The target is ubiquitin-conjugating enzyme E2 variant 1B from Arabidopsis thaliana. Its site combines helix and loop residues near the N-terminus with a strand and loops farther along the chain.

Target sequence: MGSEEEKVVVPRNFRLLEELERGEKGIGDGTVSYGMDDADDILMQSWTGTILGPHNTAYEGKIFQLKLFCGKDYPESPPTVRFQSRINMACVNPENGVVDPSHFPMLSNWRREFTMEDLLIQLKKEMMSSQNRKLAQPLEGNEEGRTDPKGLVVKCCVM

Starting minibinder, 90 residues: NLHQEAMRKARELREILEQVTPKSRYRFKEAQYRQFPLFFNRIRDLAENADEGERDRLIEEAKRDFFRNLDRVAEEARRQAAREAAERNQ

Backbone model:
């Protein structure tokens, strides 16, 4: 009767090392990604995630950056999550970009088996929901294609 | 950097543990895992409580101790793998 006892609980920083490795190798179809902000952060707390706006939604064509902070109790407790990109989304506080756990079940019902990848995938899934998919989005980083009559920007460009 | 080296040690041990029995695999995986909270809690305590004049030195000492301890776990696992291989060849 061989031992299949892999019951040792994976400690916080070993789990974060595994997540770091997975994020470096690339995830699924490439529409979500994440990485650690500072390679010298011994405590592995500060991370940046990226979500590509899903096709057939008001988010399409946009790239969203998020900060994820893994505190000392991660993964028993969830990371905090804050959008740095401007976004109109039901679970995101428009004033500060924070994902409100009371409006995002994965955070309010967090389990240690969930990962930063799972969070990003679920946020992308919420972008596709009927509640969110057609919400008008703020303009971000767009150069104004219209200038005063003396403007230097060509409004009609051909490659 | 520290994280790349820690992952290298984790992969090294994982390869060694493919050559040992499941009981030994559990033993050494647990021994490796135990080193992580010991080290990172020590680092957190130093960041919060150590005198500025000694903090960097104590952090470097903690890093050296951490990797020495990981190497010790791997060395012991290699010796166990050799013992188990010898027993199979009886």
């Amino acid at each position: 009767m061989g031992s299949e006892e892999e019951k040792v609980v994976v400690p916080r920083n070993f789990r974060l090392l595994e997540e770091l490795e997975r994020g470096e190798k690339g995830i699924g179809d490439g529409t979500v990604s994440y990485g650690m902000d500072d390679a010298d952060d011994i405590l592995m707390q500060s991370w940046t995630g990226t979500i590509l706006g899903p096709h057939n939604t008001a988010y399409e064509g946009k790239i969203f950056q998020l900060k994820l902070f893994c505190g000392k109790d991660y993964p028993e407790s969830p990371p905090t999550v804050r959008f740095q990109s401007r976004i109109n989304m039901a679970c995101v506080n428009p004033e500060n970009g924070v994902v409100d756990p009371s409006h995002f079940p994965m955070l309010s019902n967090w389990r240690r088996e969930f990962t930063m990848e799972d969070l990003l995938i679920q946020l992308k899934k919420e972008m596709m929901s009927s509640q969110n998919r057609k919400l008008a989005q703020p303009l971000e980083g767009n150069e104004e294609g219209r200038t005063d009559p003396k403007g230097l920007v060509v409004k009609c460009c051909v490659m | 950097n520290l994280h790349q080296e820690a992952m290298r040690k984790a992969r090294e041990l994982r390869e060694i543990l493919e050559q040992v029995t499941p009981k030994s695999r559990y033993r050494f995986k647990e021994a490796q895992y135990r080193q992580f909270p010991l080290f990172f809690n020590r680092i957190r305590d130093l960041a919060e409580n150590a005198d500025e004049g000694e903090r960097d030195r104590l952090i470097e000492e903690a890093k050296r101790d951490f990797f020495r301890n990981l190497d010790r776990v791997a060395e012991e696992a290699r010796r166990q793998a050799a013992r188990e291989a010898a027993e199979r060849n009886q």

All structures and binding outcomes here are computed, and none comes from an experiment. Each round ranks one replacement against the parent, the best design so far, and only improvements are carried forward.

Binder Arg44, in helix 2, sits near the like-charged target Arg12. What follows from changing Arg44 to Glu? Predicted binding is about the same, so Arg44 stays. The glutamate forms a salt bridge with target Lys72, but this better charge match apparently counts for little.

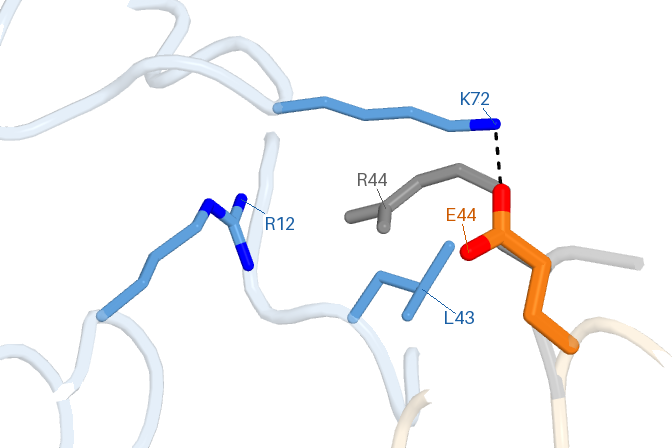
Arg44 to Glu, with the old side chain gray, the new one orange, and target Arg12, Leu43 and Lys72 blue. The close-ups each come from a single predicted structure, whose polar contacts are dashed; a bond that most other predictions lack is treated as absent in the text.

Ala47, in the same binder helix, has no steady target contact. What does Ala47 to Tyr do? The modelled interface improves, and Tyr47 joins the parent. It rests against target Leu43, probably covering hydrophobic surface that alanine cannot reach.

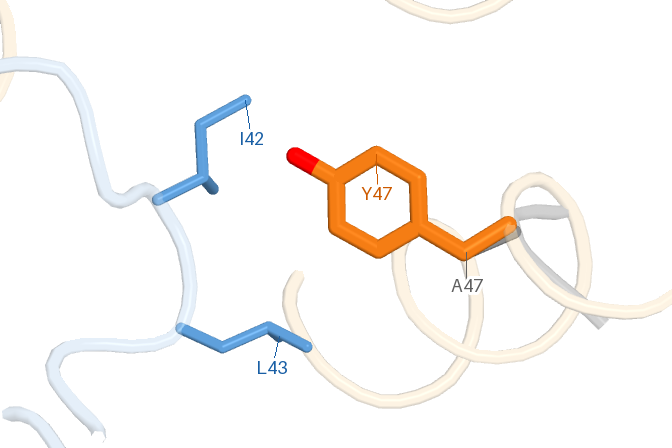
Ala47 to Tyr beside target Ile42 and Leu43.

With that tyrosine lying on target Leu43, how does Tyr47 to Leu compare? The predicted effect is neutral, and Tyr47 remains. Leucine also reaches Leu43, suggesting that nonpolar reach matters more here than an aromatic ring.

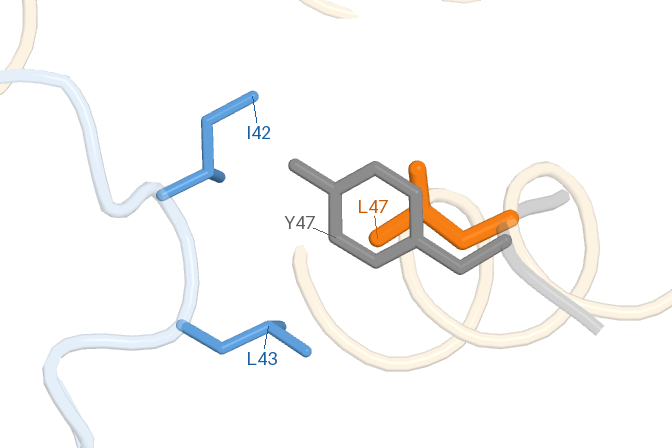
Tyr47 to Leu beside target Ile42 and Leu43.

Asn1, in the binder's opening loop, only grazes target Ala39. How does Asn1 to Phe fare? Predicted binding is weaker, so Asn1 is kept. Phenylalanine finds no steady partner, while binder Arg44 loses target Lys72 and binder Lys63 loses target Ile42. The bulky group may shift how the binder sits.

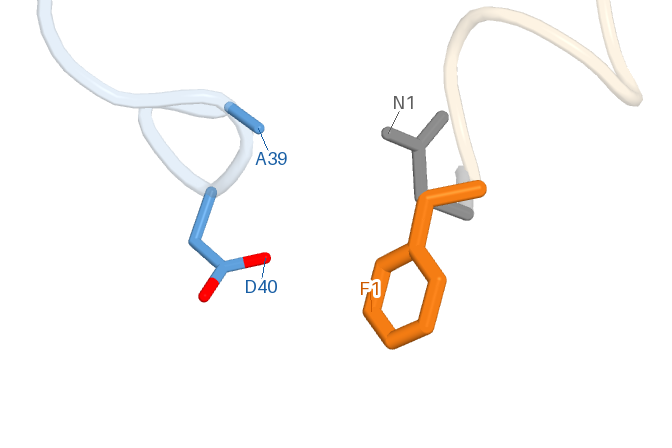
Asn1 to Phe near target Ala39 and Asp40.

Binder Ile43, in helix 2, nestles against target Ile42 and Leu43. What comes of Ile43 to Arg? The modelled interface deteriorates sharply, and Ile43 stays. The variant cannot be placed reliably on the target, so its contacts are unknown. A plausible cause is the cost of burying a charge against hydrophobic side chains.

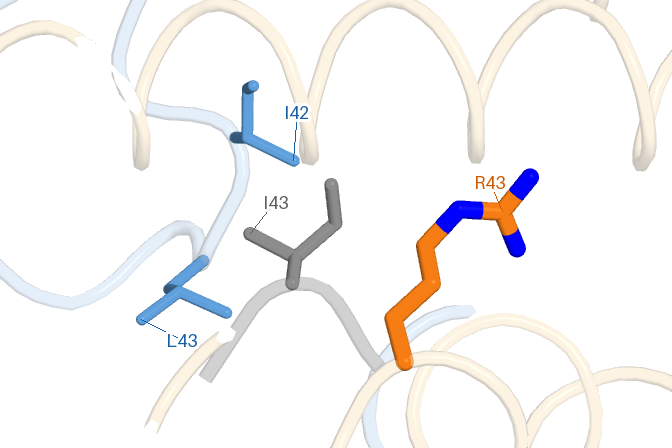
Ile43 to Arg, laid onto the parent's pose, with target Ile42 and Leu43.

Binder Pro37 lies within helix 2 and contacts target Pro11. What is the effect of Pro37 to Thr? The modelled interaction gets stronger, and Thr37 is carried forward. Threonine merely brushes Pro11 and binder Phe36 loses that contact, while binder Leu2 gains target Ile42. The local contacts do not explain the gain, but removing proline restores a backbone hydrogen-bond donor and may steady the helix.

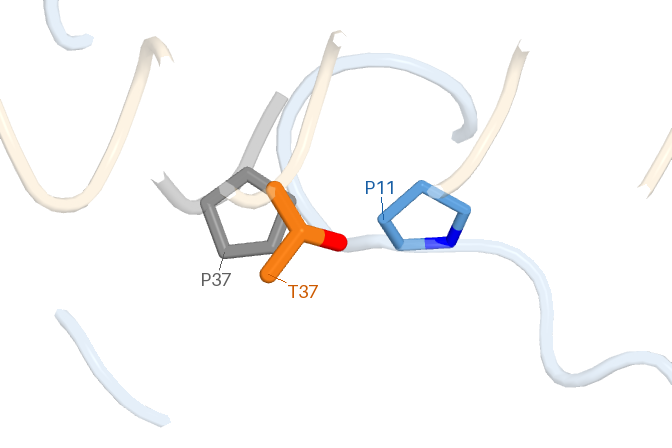
Pro37 to Thr beside target Pro11.

From helix 3, binder Lys63 reaches target Ile42. Does Lys63 to Arg alter the ranking? Predicted binding holds level, leaving Lys63 in place. Arginine has no lasting target contact, although binder Asn1 gains a hydrogen bond to the backbone of target Ala39. The lysine's contact seems dispensable.

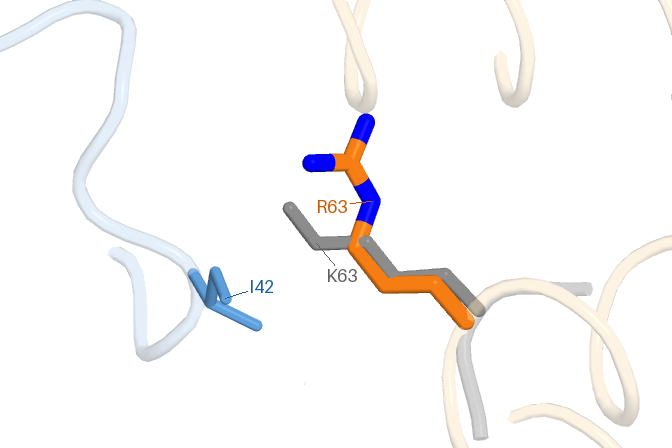
Lys63 to Arg near target Ile42.

Binder Tyr26, early in helix 2, touches target Val8. What happens with Tyr26 to Arg? The modelled interaction is essentially unchanged, and the parent keeps Tyr26. Arginine retains Val8 and adds target Glu4, perhaps in too exposed a spot for the opposite charges to help.

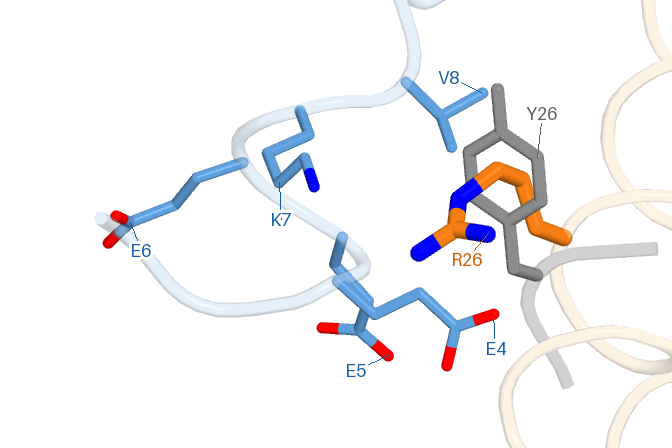
Tyr26 to Arg along target Glu4 through Val8.

One turn along, binder Glu30 skims target Val8. Where does Glu30 to Trp rank? The predicted effect is strongly negative, so Glu30 is retained. Tryptophan makes no steady target contact, and the contacts alone do not account for so large a loss. Glutamate may instead support the binder's own helix or charge balance.

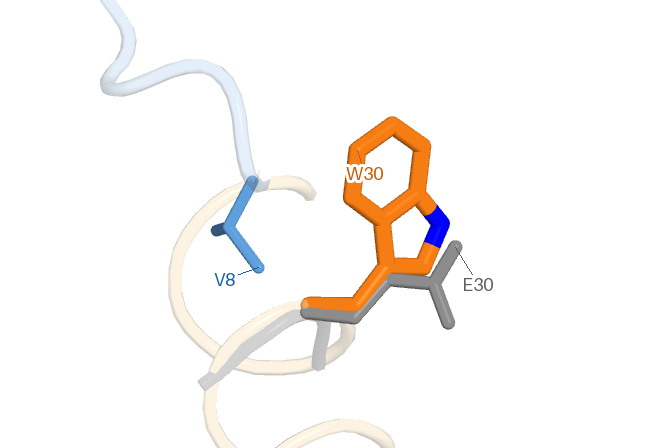
Glu30 to Trp near target Val8.

Binder Phe36, in helix 2, presses on target Phe14 and Leu17. What does the added hydroxyl of Phe36 to Tyr do? Predicted binding scarcely moves, and Phe36 stays. Tyrosine keeps both contacts and also meets target Asn13, so the shared ring probably does the work.

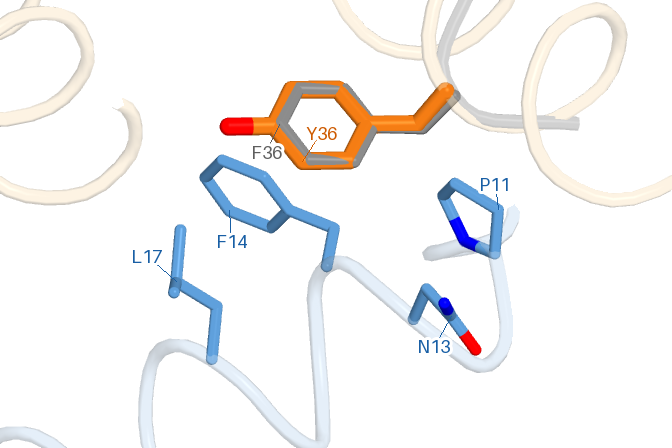
Phe36 to Tyr among target Pro11, Asn13, Phe14 and Leu17.

Binder Tyr26 still leans on target Val8. How about Tyr26 to Lys? The predicted effect is negligible, and the parent stands. Lysine touches Val8, and binder Glu30 now settles against it too. Since tyrosine, arginine and lysine rank alike, this contact appears undemanding.

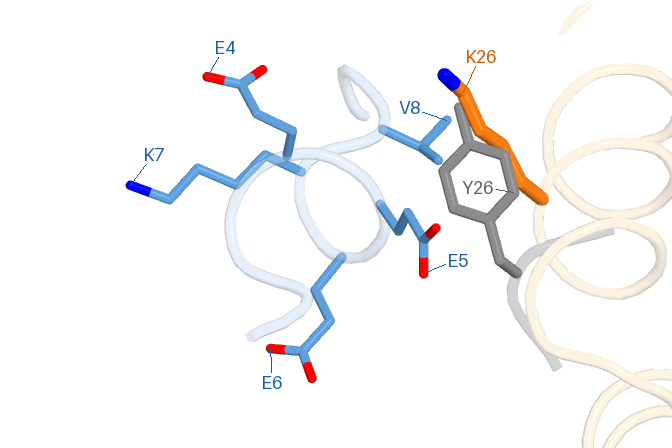
Tyr26 to Lys along target Glu4 through Val8.

Binder Phe40, in helix 2, lies against target Arg12, Asn13 and Leu43. What results from Phe40 to Glu? Predicted binding is stronger, and Glu40 enters the parent. It keeps those neighbors while adding a salt bridge to Arg12 and a hydrogen bond to the Asn13 backbone. Binder Phe36 regains target Pro11, and its backbone hydrogen-bonds to Asn13, though binder Ala6 loses target Leu17 and binder Arg44 again lies near Arg12. The likely benefit is that glutamate satisfies polar groups that a phenyl ring can only cover.

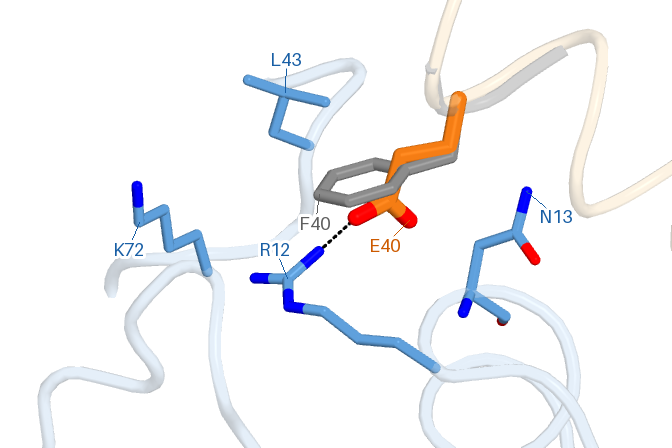
Phe40 to Glu among target Arg12, Asn13, Leu43 and Lys72.

Binder Leu46, also in helix 2, has no regular partner on the target. Does Leu46 to Ile matter? The modelled interface is no better or worse, so Leu46 remains. Isoleucine makes no steady contact either, consistent with a conservative replacement outside the interface.

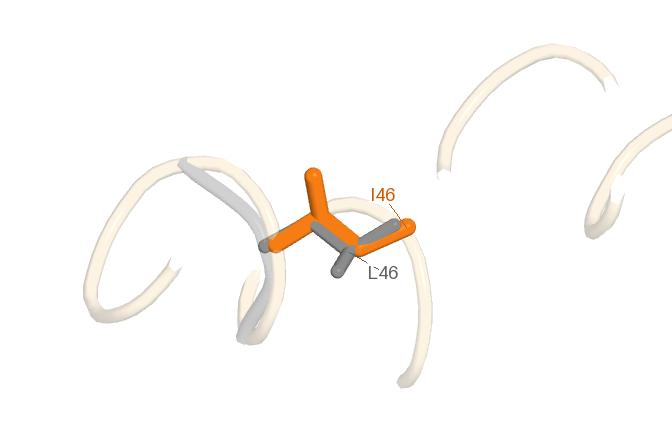
Leu46 to Ile, with no target residue close enough to draw.

In helix 1, binder Met7 spans target Leu17, Leu20 and Glu21. How does Met7 to Tyr perform? The modelled interaction is about as strong as before, and Met7 is kept. Tyrosine holds Leu17 and Glu21 but not Leu20, while binder His3 loses Leu17 and binder Arg11 loses its salt bridge to Glu21. The ring's broad surface may offset these losses.

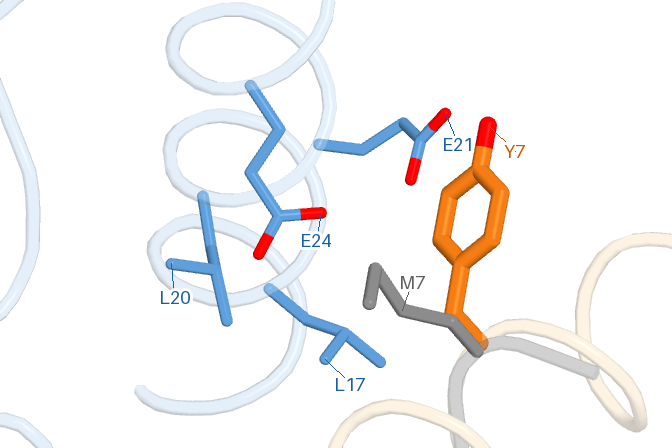
Met7 to Tyr beside target Leu17, Leu20, Glu21 and Glu24.

Binder Glu40 pairs with target Arg12, hydrogen-bonds to the Asn13 backbone and touches Leu43. What happens when Glu40 to Gln removes its charge? Predicted binding is much the same, and Glu40 stays. Glutamine hydrogen-bonds to Arg12 and contacts Asn13 but not Leu43, and binder Phe36 loses target Pro11. This suggests that the advantage over phenylalanine comes from hydrogen bonding and does not need a full charge.

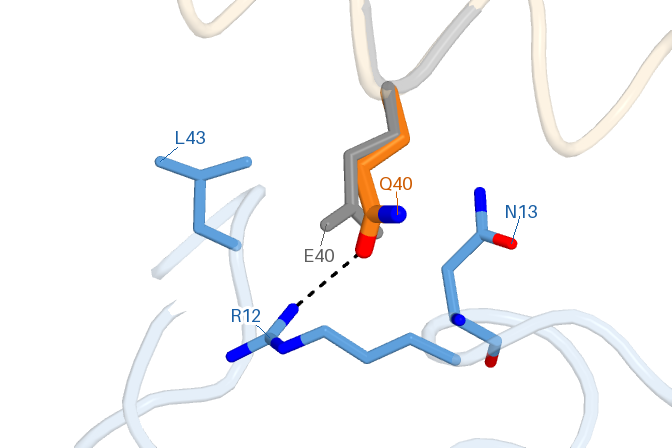
Glu40 to Gln among target Arg12, Asn13 and Leu43.

The best design of the series carries Ala47 to Tyr, Pro37 to Thr and Phe40 to Glu. Its predicted binding is far stronger than that of the start, and its interface is modelled with confidence.

Final sequence: NLHQEAMRKARELREILEQVTPKSRYRFKEAQYRQFTLFENRIRDLYENADEGERDRLIEEAKRDFFRNLDRVAEEARRQAAREAAERNQ

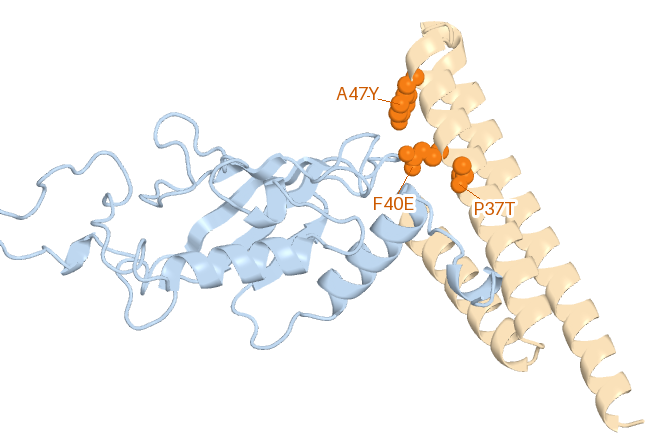
The final complex, with the target pale blue, the binder pale orange, and side chains that differ from the start as orange spheres.

The predictions favor a binder that covers two hydrophobic areas of this target. Binder Tyr33 and Phe36 lay aromatic rings along the stretch from target Val8 to Leu17, with binder Met7 and Ala10 adding nonpolar contact at Leu17 and Phe14. Binder Leu2, Phe39, Ile43 and a sizable residue at 47, tyrosine or leucine, cover target Ile42 and Leu43. Binder His3 links the two areas and hydrogen-bonds to the backbone of target Asp41, while binder Arg11 pairs with target Glu21. Several of these positions are never varied, so their roles rest on modelled contacts alone.

Facing target Arg12 and Asn13, the predictions favor a hydrogen-bonding side chain, glutamate or glutamine, at binder position 40, and they prefer threonine to proline at 37. They tolerate the replacements tried at binder positions 7, 26, 36, 44, 46 and 63. They disfavor phenylalanine at 1 and, much more strongly, tryptophan at 30 and arginine in the hydrophobic contact at 43.